# Designing a nanobody against an XRE family regulator

The target is an XRE family transcriptional regulator from Bacteroidota, possibly just one domain of the protein. Its site combines a helical face, carrying both nonpolar and charged side chains, with the edge of a neighbouring strand.

Target sequence: MESPSHLRHIGAMVKQAREYRGLSQEKLAENAALRRATIVDIELGKTNFEINTLVRIASALNFYLDVNLTPAD

Starting nanobody: QVQLVETGGGLVQAGGSLRLSCAASGNIFSILTNGWFRQAPGKQRELVAAIAREGIKLYADSVKGRFTISRDNTKGSVYLQMNSLKPEDTAVYYCAAMVELEDGSLKNYWGRGTQVTVSS

Co-folded model of the target and the binder:
């Protein structure tokens, strides 16, 4: 089954942030208390991760996550 | 291919504000995420803020609460509103886009940068 586009977009954002912090996927996984395979799958948009997972990743990268609901109308 | 052009940099006193703009052209619908980076003299380039197409954002600790990234999805434009500027914010600011290529790999495209100078 093809990955939803939002997972690919968020995964790319994680990859962008990780690379410019100079962290390997392994080091990010260690800092976020996740398995390396989990980071790999997230960056590729292959997993429907929980929001708490994204919060842990952002914290491990020393970034603040900002999520807003915007009216569709 | 994607082309990015930054505008809005300049000289401002500490405590002031600037708004940076990034115009994108080319295959803009292949952009997965946008970011603003900065590089001060003698330092490594750092990610300041990022935005996914759905509006989820990341901010560096050093700019949280002072800078706001936004995106106009119809134009493909990305903005950085910078408030309460400090001399430490002095840097060249680069707009970046991470693009998914046809083979599924990701590639960063960069603008040429705009200078922001904050005087005390």
């Amino acid at each position: 089954m093809e990955s939803p586009s939002h997972l690919r977009h968020i995964g790319a954002m994680v990859k962008q942030a990780r690379e410019y912090r100079g962290l390997s996927q392994e080091k990010l996984a260690e800092n976020a208390a996740l398995r390396r395979a989990t980071i790999v799958d997230i960056e590729l948009g292959k997993t429907n991760f929980e929001i708490n997972t994204l919060v842990r990743i952002a914290s491990a990268l020393n970034f603040y996550l900002d999520v807003n609901l915007t009216p569709a109308d | 291919q994607v082309q990015l052009v930054e505008t809005g940099g300049g000289l401002v006193q500490a405590g002031g504000s600037l708004r940076l703009s990034c115009a994108a052209s080319g295959n803009i619908f292949s952009i997965l995420t946008n970011g603003w980076f900065r590089q001060a003299p003698g330092k490594q380039r750092e990610l300041v803020a990022a935005i996914a197409r759905e509006g989820i954002k990341l901010y560096a600790d050093s700019v949280k609460g002072r800078f706001t990234i936004s995106r106009d999805n119809t134009k493909g434009s990305v903005y950085l509103q910078m408030n309460s500027l400090k001399p430490e914010d002095t840097a060249v600011y680069y707009c970046a886009a991470m693009v998914e290529l046809e083979d599924g790999s990701l590639k960063n495209y960069w603008g040429r940068g705009t200078q922001v100078t904050v005087s005390s």

Every complex described here is a computed model, and every binding outcome is a prediction from such models, not a measurement. Residues are numbered sequentially along each chain, without an antibody numbering scheme.

At the start, the binder's CDR1 and CDR3 loops lie against the helical face. CDR2 touches both helix and strand, forming backbone hydrogen bonds with target Y64 and D66, while framework residues cover target Y20 and F63.

## Step 1: E54A

Binder E54, in CDR2, rests against target H6 and H9 and hydrogen-bonds to the latter. What happens when it is trimmed to alanine?

Result: The variant is predicted to bind more tightly, and E54A is kept. A54 touches target T70. The backbones of binder L32 and A52 gain hydrogen bonds to target H9, and binder R53 gains one to target S5, although binder I56 loses contact with target M13 and V67. The smaller residue may let the loops settle closer to the helix.

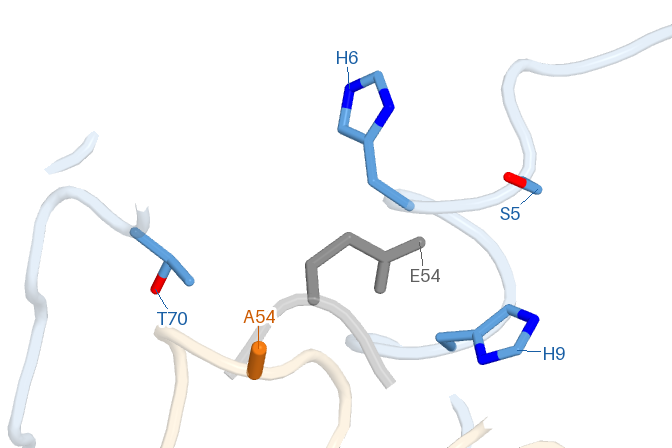
E54A beside target S5, H6, H9 and T70, with the old side chain gray, the new one orange and target residues blue. In every panel, a dashed line is a polar contact in that particular model; a bond that most other predictions lack is treated as absent in the text.

## Step 2: A52T and M98D

Binder A52, in CDR2, sits against target H9, I10 and M13, while M98, in CDR3, lies across target A12, K15 and Q16. How do threonine and aspartate fare in their places?

Result: The pair falls far behind in the prediction and is dropped. No reliable binding arrangement emerges. Threonine may crowd a tight spot, or aspartate may bury a charge where methionine gave nonpolar contact, but the effects cannot be separated.

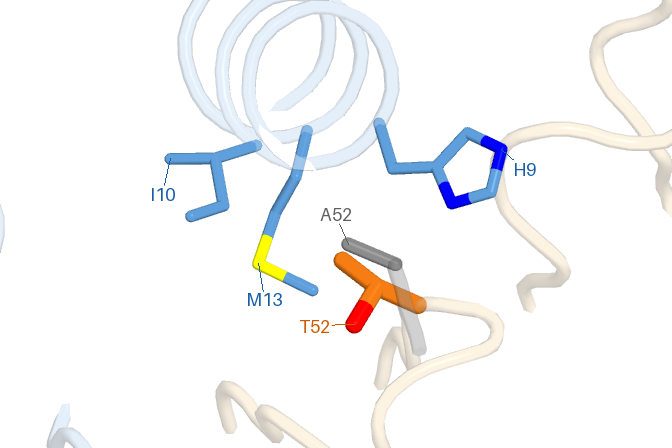
A52T with target H9, I10 and M13.

## Step 3: F29D and L106D

Binder F29, in CDR1, has no consistent target contact, and L106, in CDR3, leans on target A12 and K15. What does aspartate at both positions do?

Result: The variant outperforms the best design so far in silico, and both substitutions carry forward. D106 forms a salt bridge with target K15, while D29 still has no steady partner. Binder A52 and R53 lose their recently gained hydrogen bonds, and L32 loses its packing against target H9. Charge pairing plausibly explains the gain, though F29D may contribute.

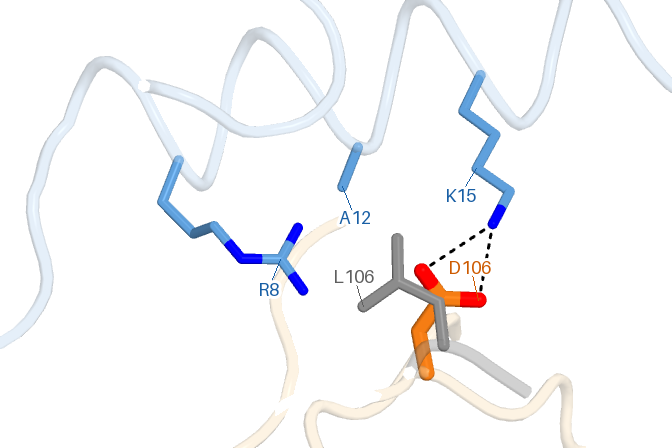
L106D with target R8, A12 and K15.

## Step 4: I31F and R53D

Binder I31, in CDR1, only grazes target H9, whereas R53, in CDR2, rests on it. Does adding a ring at one position and reversing the charge at the other matter?

Result: Predicted binding is about the same, and neither substitution is kept. F31 remains marginal, and D53 touches target H6 as well as H9. Neither original side chain seems essential, although opposing effects could cancel.

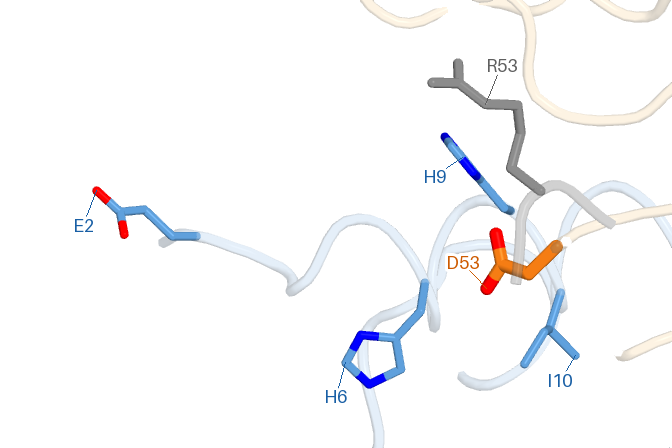
R53D with target E2, H6, H9 and I10.

## Step 5: I31P and G35A

In the binder's CDR1, I31 brushes target H9 and G35 brushes target Q16. What follows from making them proline and alanine?

Result: Together they are predicted to impair binding, so both are discarded. The two positions stay peripheral, and binder R53 gains a hydrogen bond to the backbone of target P4. These contacts do not explain the decline. Adding proline and removing glycine both restrict a backbone, which might disfavor the loop's bound shape.

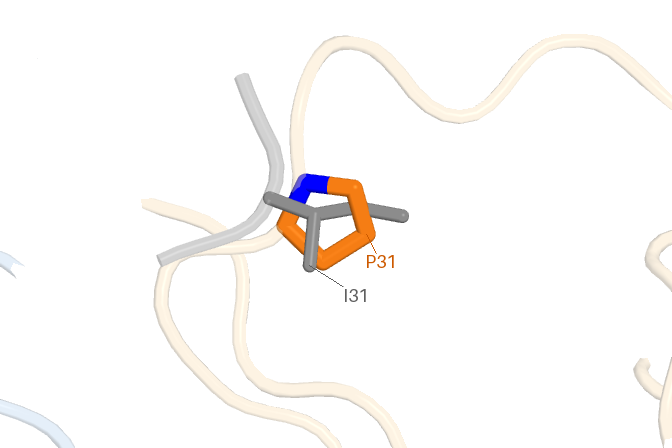
I31P, with no target residue near enough to draw.

## Step 6: D106W

Binder D106 lies against target K15 and forms a salt bridge with it. How does the broad ring of tryptophan compare?

Result: The variant is predicted to bind far more weakly, and D106 stays. W106 touches target A12 and K15 but cannot form the salt bridge. Binder K57 gains a hydrogen bond to target N68, while binder L32 shifts its packing from target R8 to H9 and loses its backbone hydrogen bond. Beside this lysine, a negative charge appears more useful than nonpolar bulk.

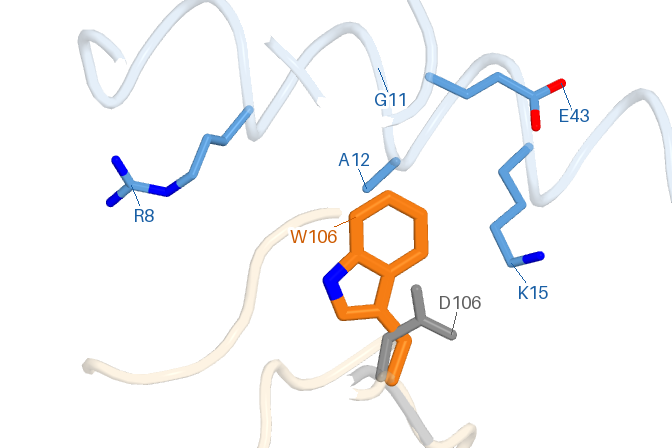
D106W with target R8, G11, A12, K15 and E43.

## Step 7: T33V and L58K

Binder T33, in CDR1, contacts target A12, M13 and Q16. L58, in CDR2, nestles among target M13, F63 and L65. What if the first becomes valine and the second lysine?

Result: The pair heavily underperforms in silico and is set aside. The model gives no dependable placement for the binder. A charge among three nonpolar target residues is a likely cost, though losing the threonine hydroxyl could also matter.

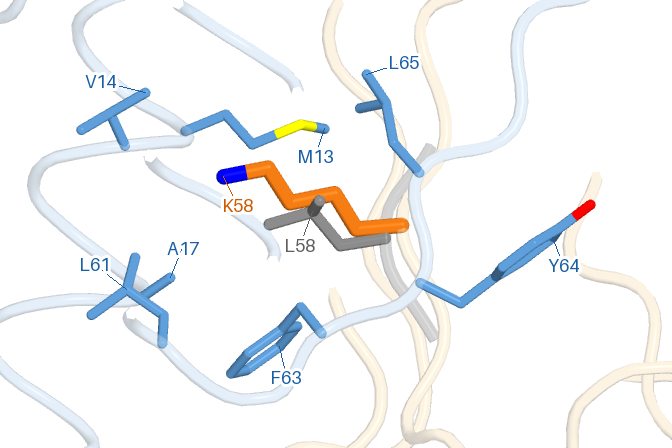
L58K with nearby target residues, including M13, F63 and L65.

## Step 8: L32Q

Binder L32, in CDR1, presses against target R8 and A12, and its backbone hydrogen-bonds to target H9. What does the polar side chain of glutamine do here?

Result: L32Q is predicted to impair binding greatly, so leucine remains. Q32 touches target H9 and A12, without the R8 contact or the backbone hydrogen bond. Leucine probably better suits the surface formed by alanine's methyl group and arginine's hydrocarbon stem.

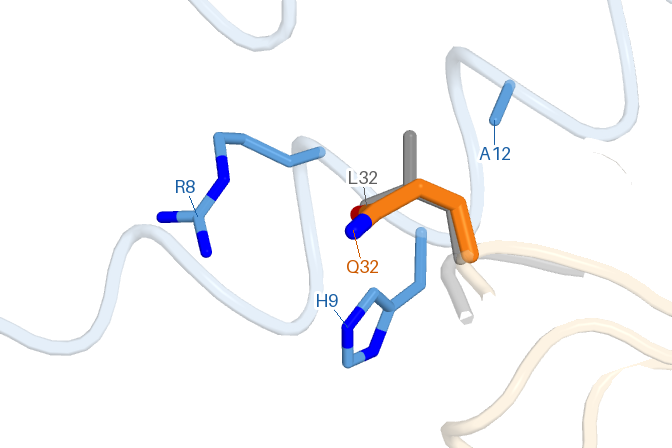
L32Q with target R8, H9 and A12.

## Step 9: L58H

Binder L58 meets target M13, F63 and L65, where helix and strand come together. How does histidine serve there, with nothing else changed?

Result: It comes out far behind in the prediction and is not kept. No trustworthy bound structure is available to inspect, but this time the loss belongs to position 58 alone. As with lysine, the likely trouble is a polar group facing a hydrophobic patch.

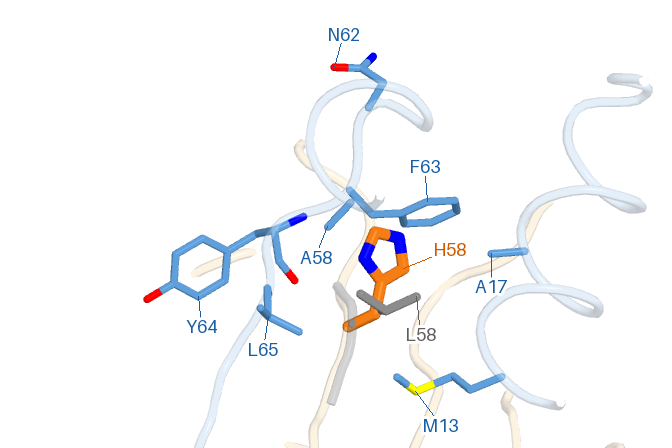
L58H, laid onto the earlier design's pose, with target residues including M13, F63 and L65.

## Step 10: A52M and Y59F

Binder A52 fits against target H9, I10 and M13. Y59, also in CDR2, touches target Y64 and D66 and pairs with the backbone of Y64. What comes of lengthening the first to methionine and removing the second's hydroxyl?

Result: Much weaker binding is predicted, and both substitutions are dropped. The binder's placement becomes uncertain. Both larger residues tried at position 52 accompany large losses, which suggests limited room, but neither is tested alone.

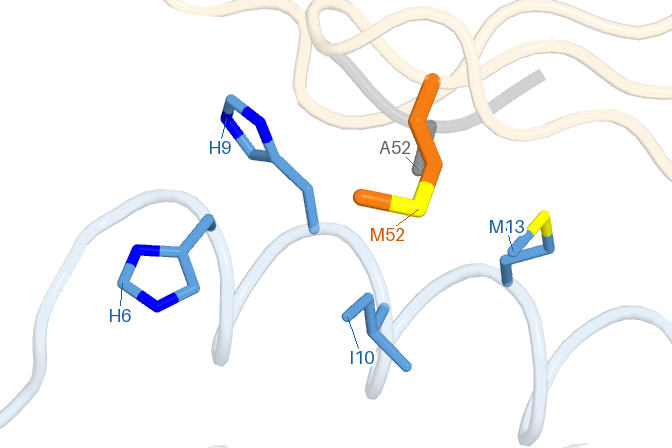
A52M with target H6, H9, I10 and M13.

## Step 11: L32D

Binder L32 lies against target A12 and the positively charged R8. What happens with a negatively charged aspartate there?

Result: The variant underperforms by a wide margin in silico, and L32 is retained. D32 touches target R8, H9 and A12 and forms a salt bridge with R8, but binder E100 loses its own bridge to that arginine. Binder D106 also ends up near the like-charged target E19, while the backbone of binder G104 gains a hydrogen bond to target K15. The design seems merely to trade one salt bridge for another while giving up leucine's nonpolar surface.

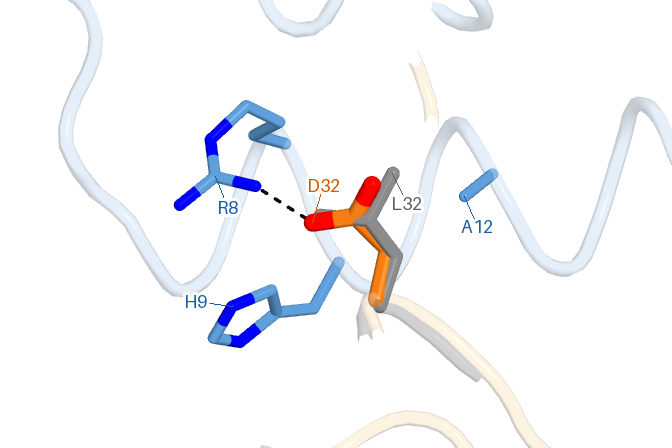
L32D with target R8, H9 and A12.

## Step 12: L32T and K57R

Binder L32 covers target R8 and A12, and K57, in CDR2, pairs backbone to backbone with target D66. How does the design respond to threonine and arginine at these positions?

Result: It is predicted to bind much more weakly, and neither substitution carries forward. The modelled complex is too uncertain to read contacts from. The earlier losses at position 32 cast suspicion on L32T, without clearing K57R.

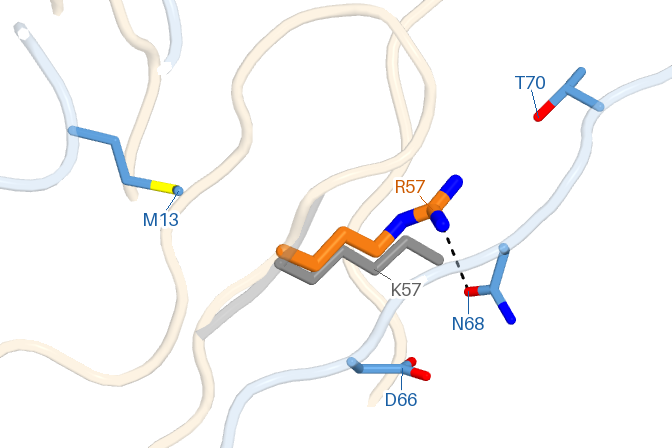
K57R with target M13, D66, N68 and T70.

## Step 13: N34L

Binder N34, in CDR1, makes only glancing contact with target Q16. What changes with leucine, similar in size but nonpolar?

Result: The prediction puts N34L far behind, so asparagine stays. L34 is just as peripheral, but binder L32 loses its backbone hydrogen bond to target H9. Direct contacts explain little here, and N34 may instead support the shape of CDR1.

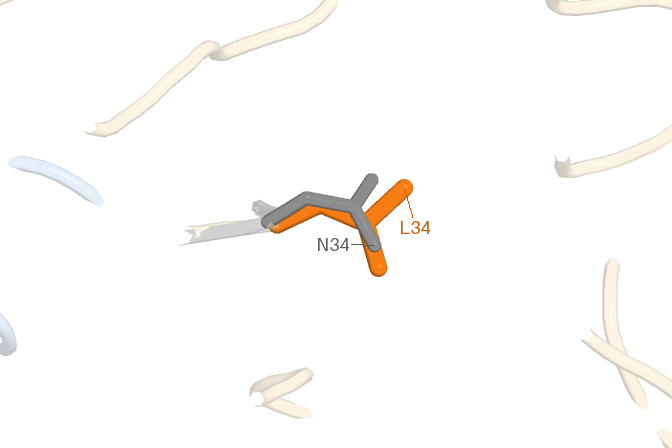
N34L, with no target residue within drawing distance.

## Step 14: L32S and I51Y

Binder L32 rests on target R8 and A12, while I51, in CDR2, hardly reaches target M13. What if the first shrinks to serine and the second grows to tyrosine?

Result: The pair is predicted to impair binding severely and is discarded. No convincing bound arrangement is found. Serine fits the pattern of polar replacements at position 32, although tyrosine could separately disturb the packing beneath CDR2.

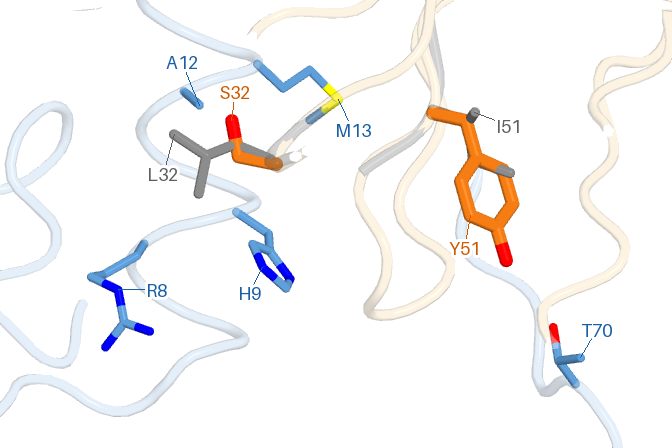
L32S and I51Y with target R8, H9, A12, M13 and T70.

## Step 15: I31E and K57I

Binder I31 skims target H9, and K57 meets target D66 through its backbone. What is the effect of glutamate at the first position and isoleucine at the second?

Result: The variant comes out behind in the prediction and is not adopted. E31 stays marginal, while I57 keeps the backbone pairing and adds contact with target D66. Binder D106 gains a salt bridge to target R8, and binder L32 exchanges its hydrogen bond to target H9 for simple packing. These mixed changes offer no clear explanation.

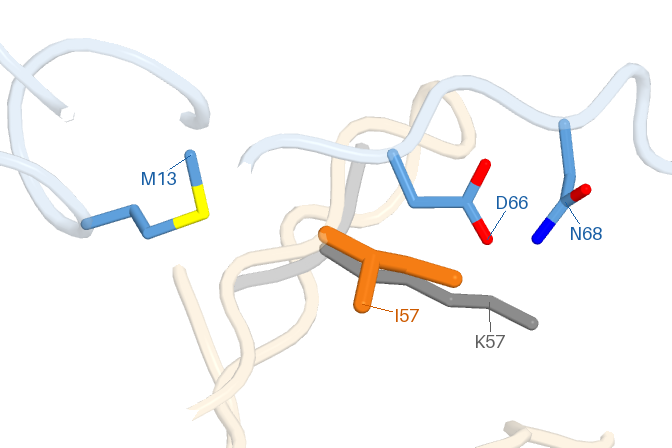
K57I with target M13, D66 and N68.

## Step 16: I56P and N108K

In the best design so far, I56 in CDR2 touches target I10, M13 and V67, and N108 in CDR3 just reaches target E19. How do proline and lysine fare in their places?

Result: The pair is predicted to improve binding, and both are kept. P56 retains contact with target I10 and V67, while K108 still only grazes target E19. Binder A54 now lies against target H6 and H9 and gains a backbone hydrogen bond to H9, as binder L32 loses its own. Proline may hold the CDR2 turn against the helix, and lysine may add loose attraction to E19, but neither can be credited alone.

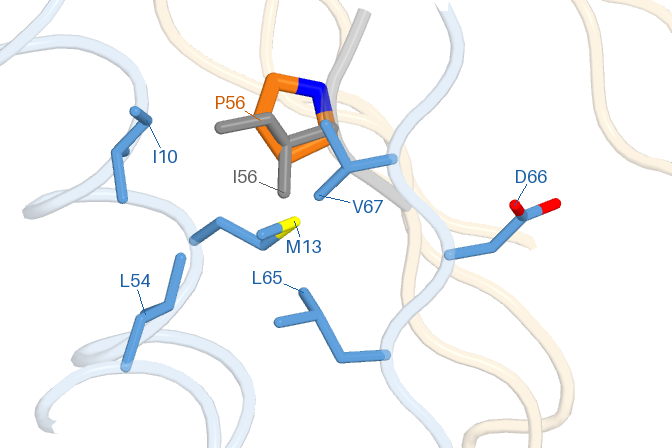
I56P with target residues including I10, M13 and V67.

## The resulting design

The overall best design carries F29D, E54A, I56P, L106D and N108K. It is predicted to bind far more tightly than the starting nanobody, and its interface is modelled with confidence.

Final sequence: QVQLVETGGGLVQAGGSLRLSCAASGNIDSILTNGWFRQAPGKQRELVAAIARAGPKLYADSVKGRFTISRDNTKGSVYLQMNSLKPEDTAVYYCAAMVELEDGSDKKYWGRGTQVTVSS

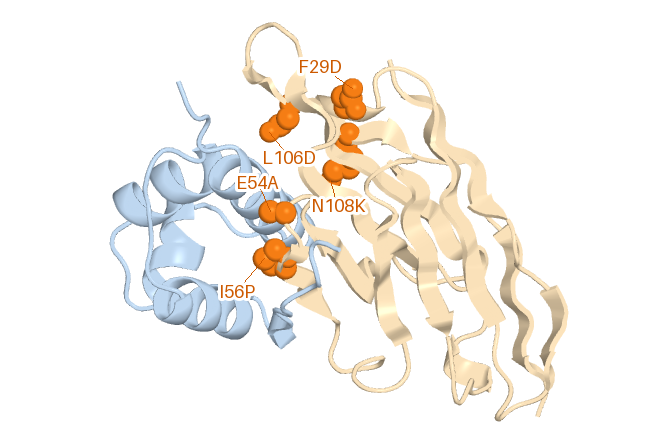
The whole final complex, with the target pale blue, the binder pale orange and side chains that differ from the start as orange spheres.

## What this target wants from a binder

The predictions favor a nonpolar core: leucine at binder position 58 against target M13, F63 and L65, leucine at 32 against target R8, H9 and A12, and probably a small residue at 52. Binder T33 and M98 also cover the helix, and framework F37 and L47 meet target Y20, though none of these four is tested alone.

In CDR2, the models favor alanine over glutamate at 54 and accommodate proline at 56, with the backbones of 57 and 59 paired to the target strand. In CDR3, they favor negative charge facing target R8 and K15. Binder D106 bridges to both in the final model, and E100 bridges to R8.

The predictions argue against polar or charged residues at binder positions 32 and 58, tryptophan at 106 and, more tentatively, added bulk at 52. They also favor keeping binder N34, a reminder that a residue can matter even when it makes almost no contact with the target.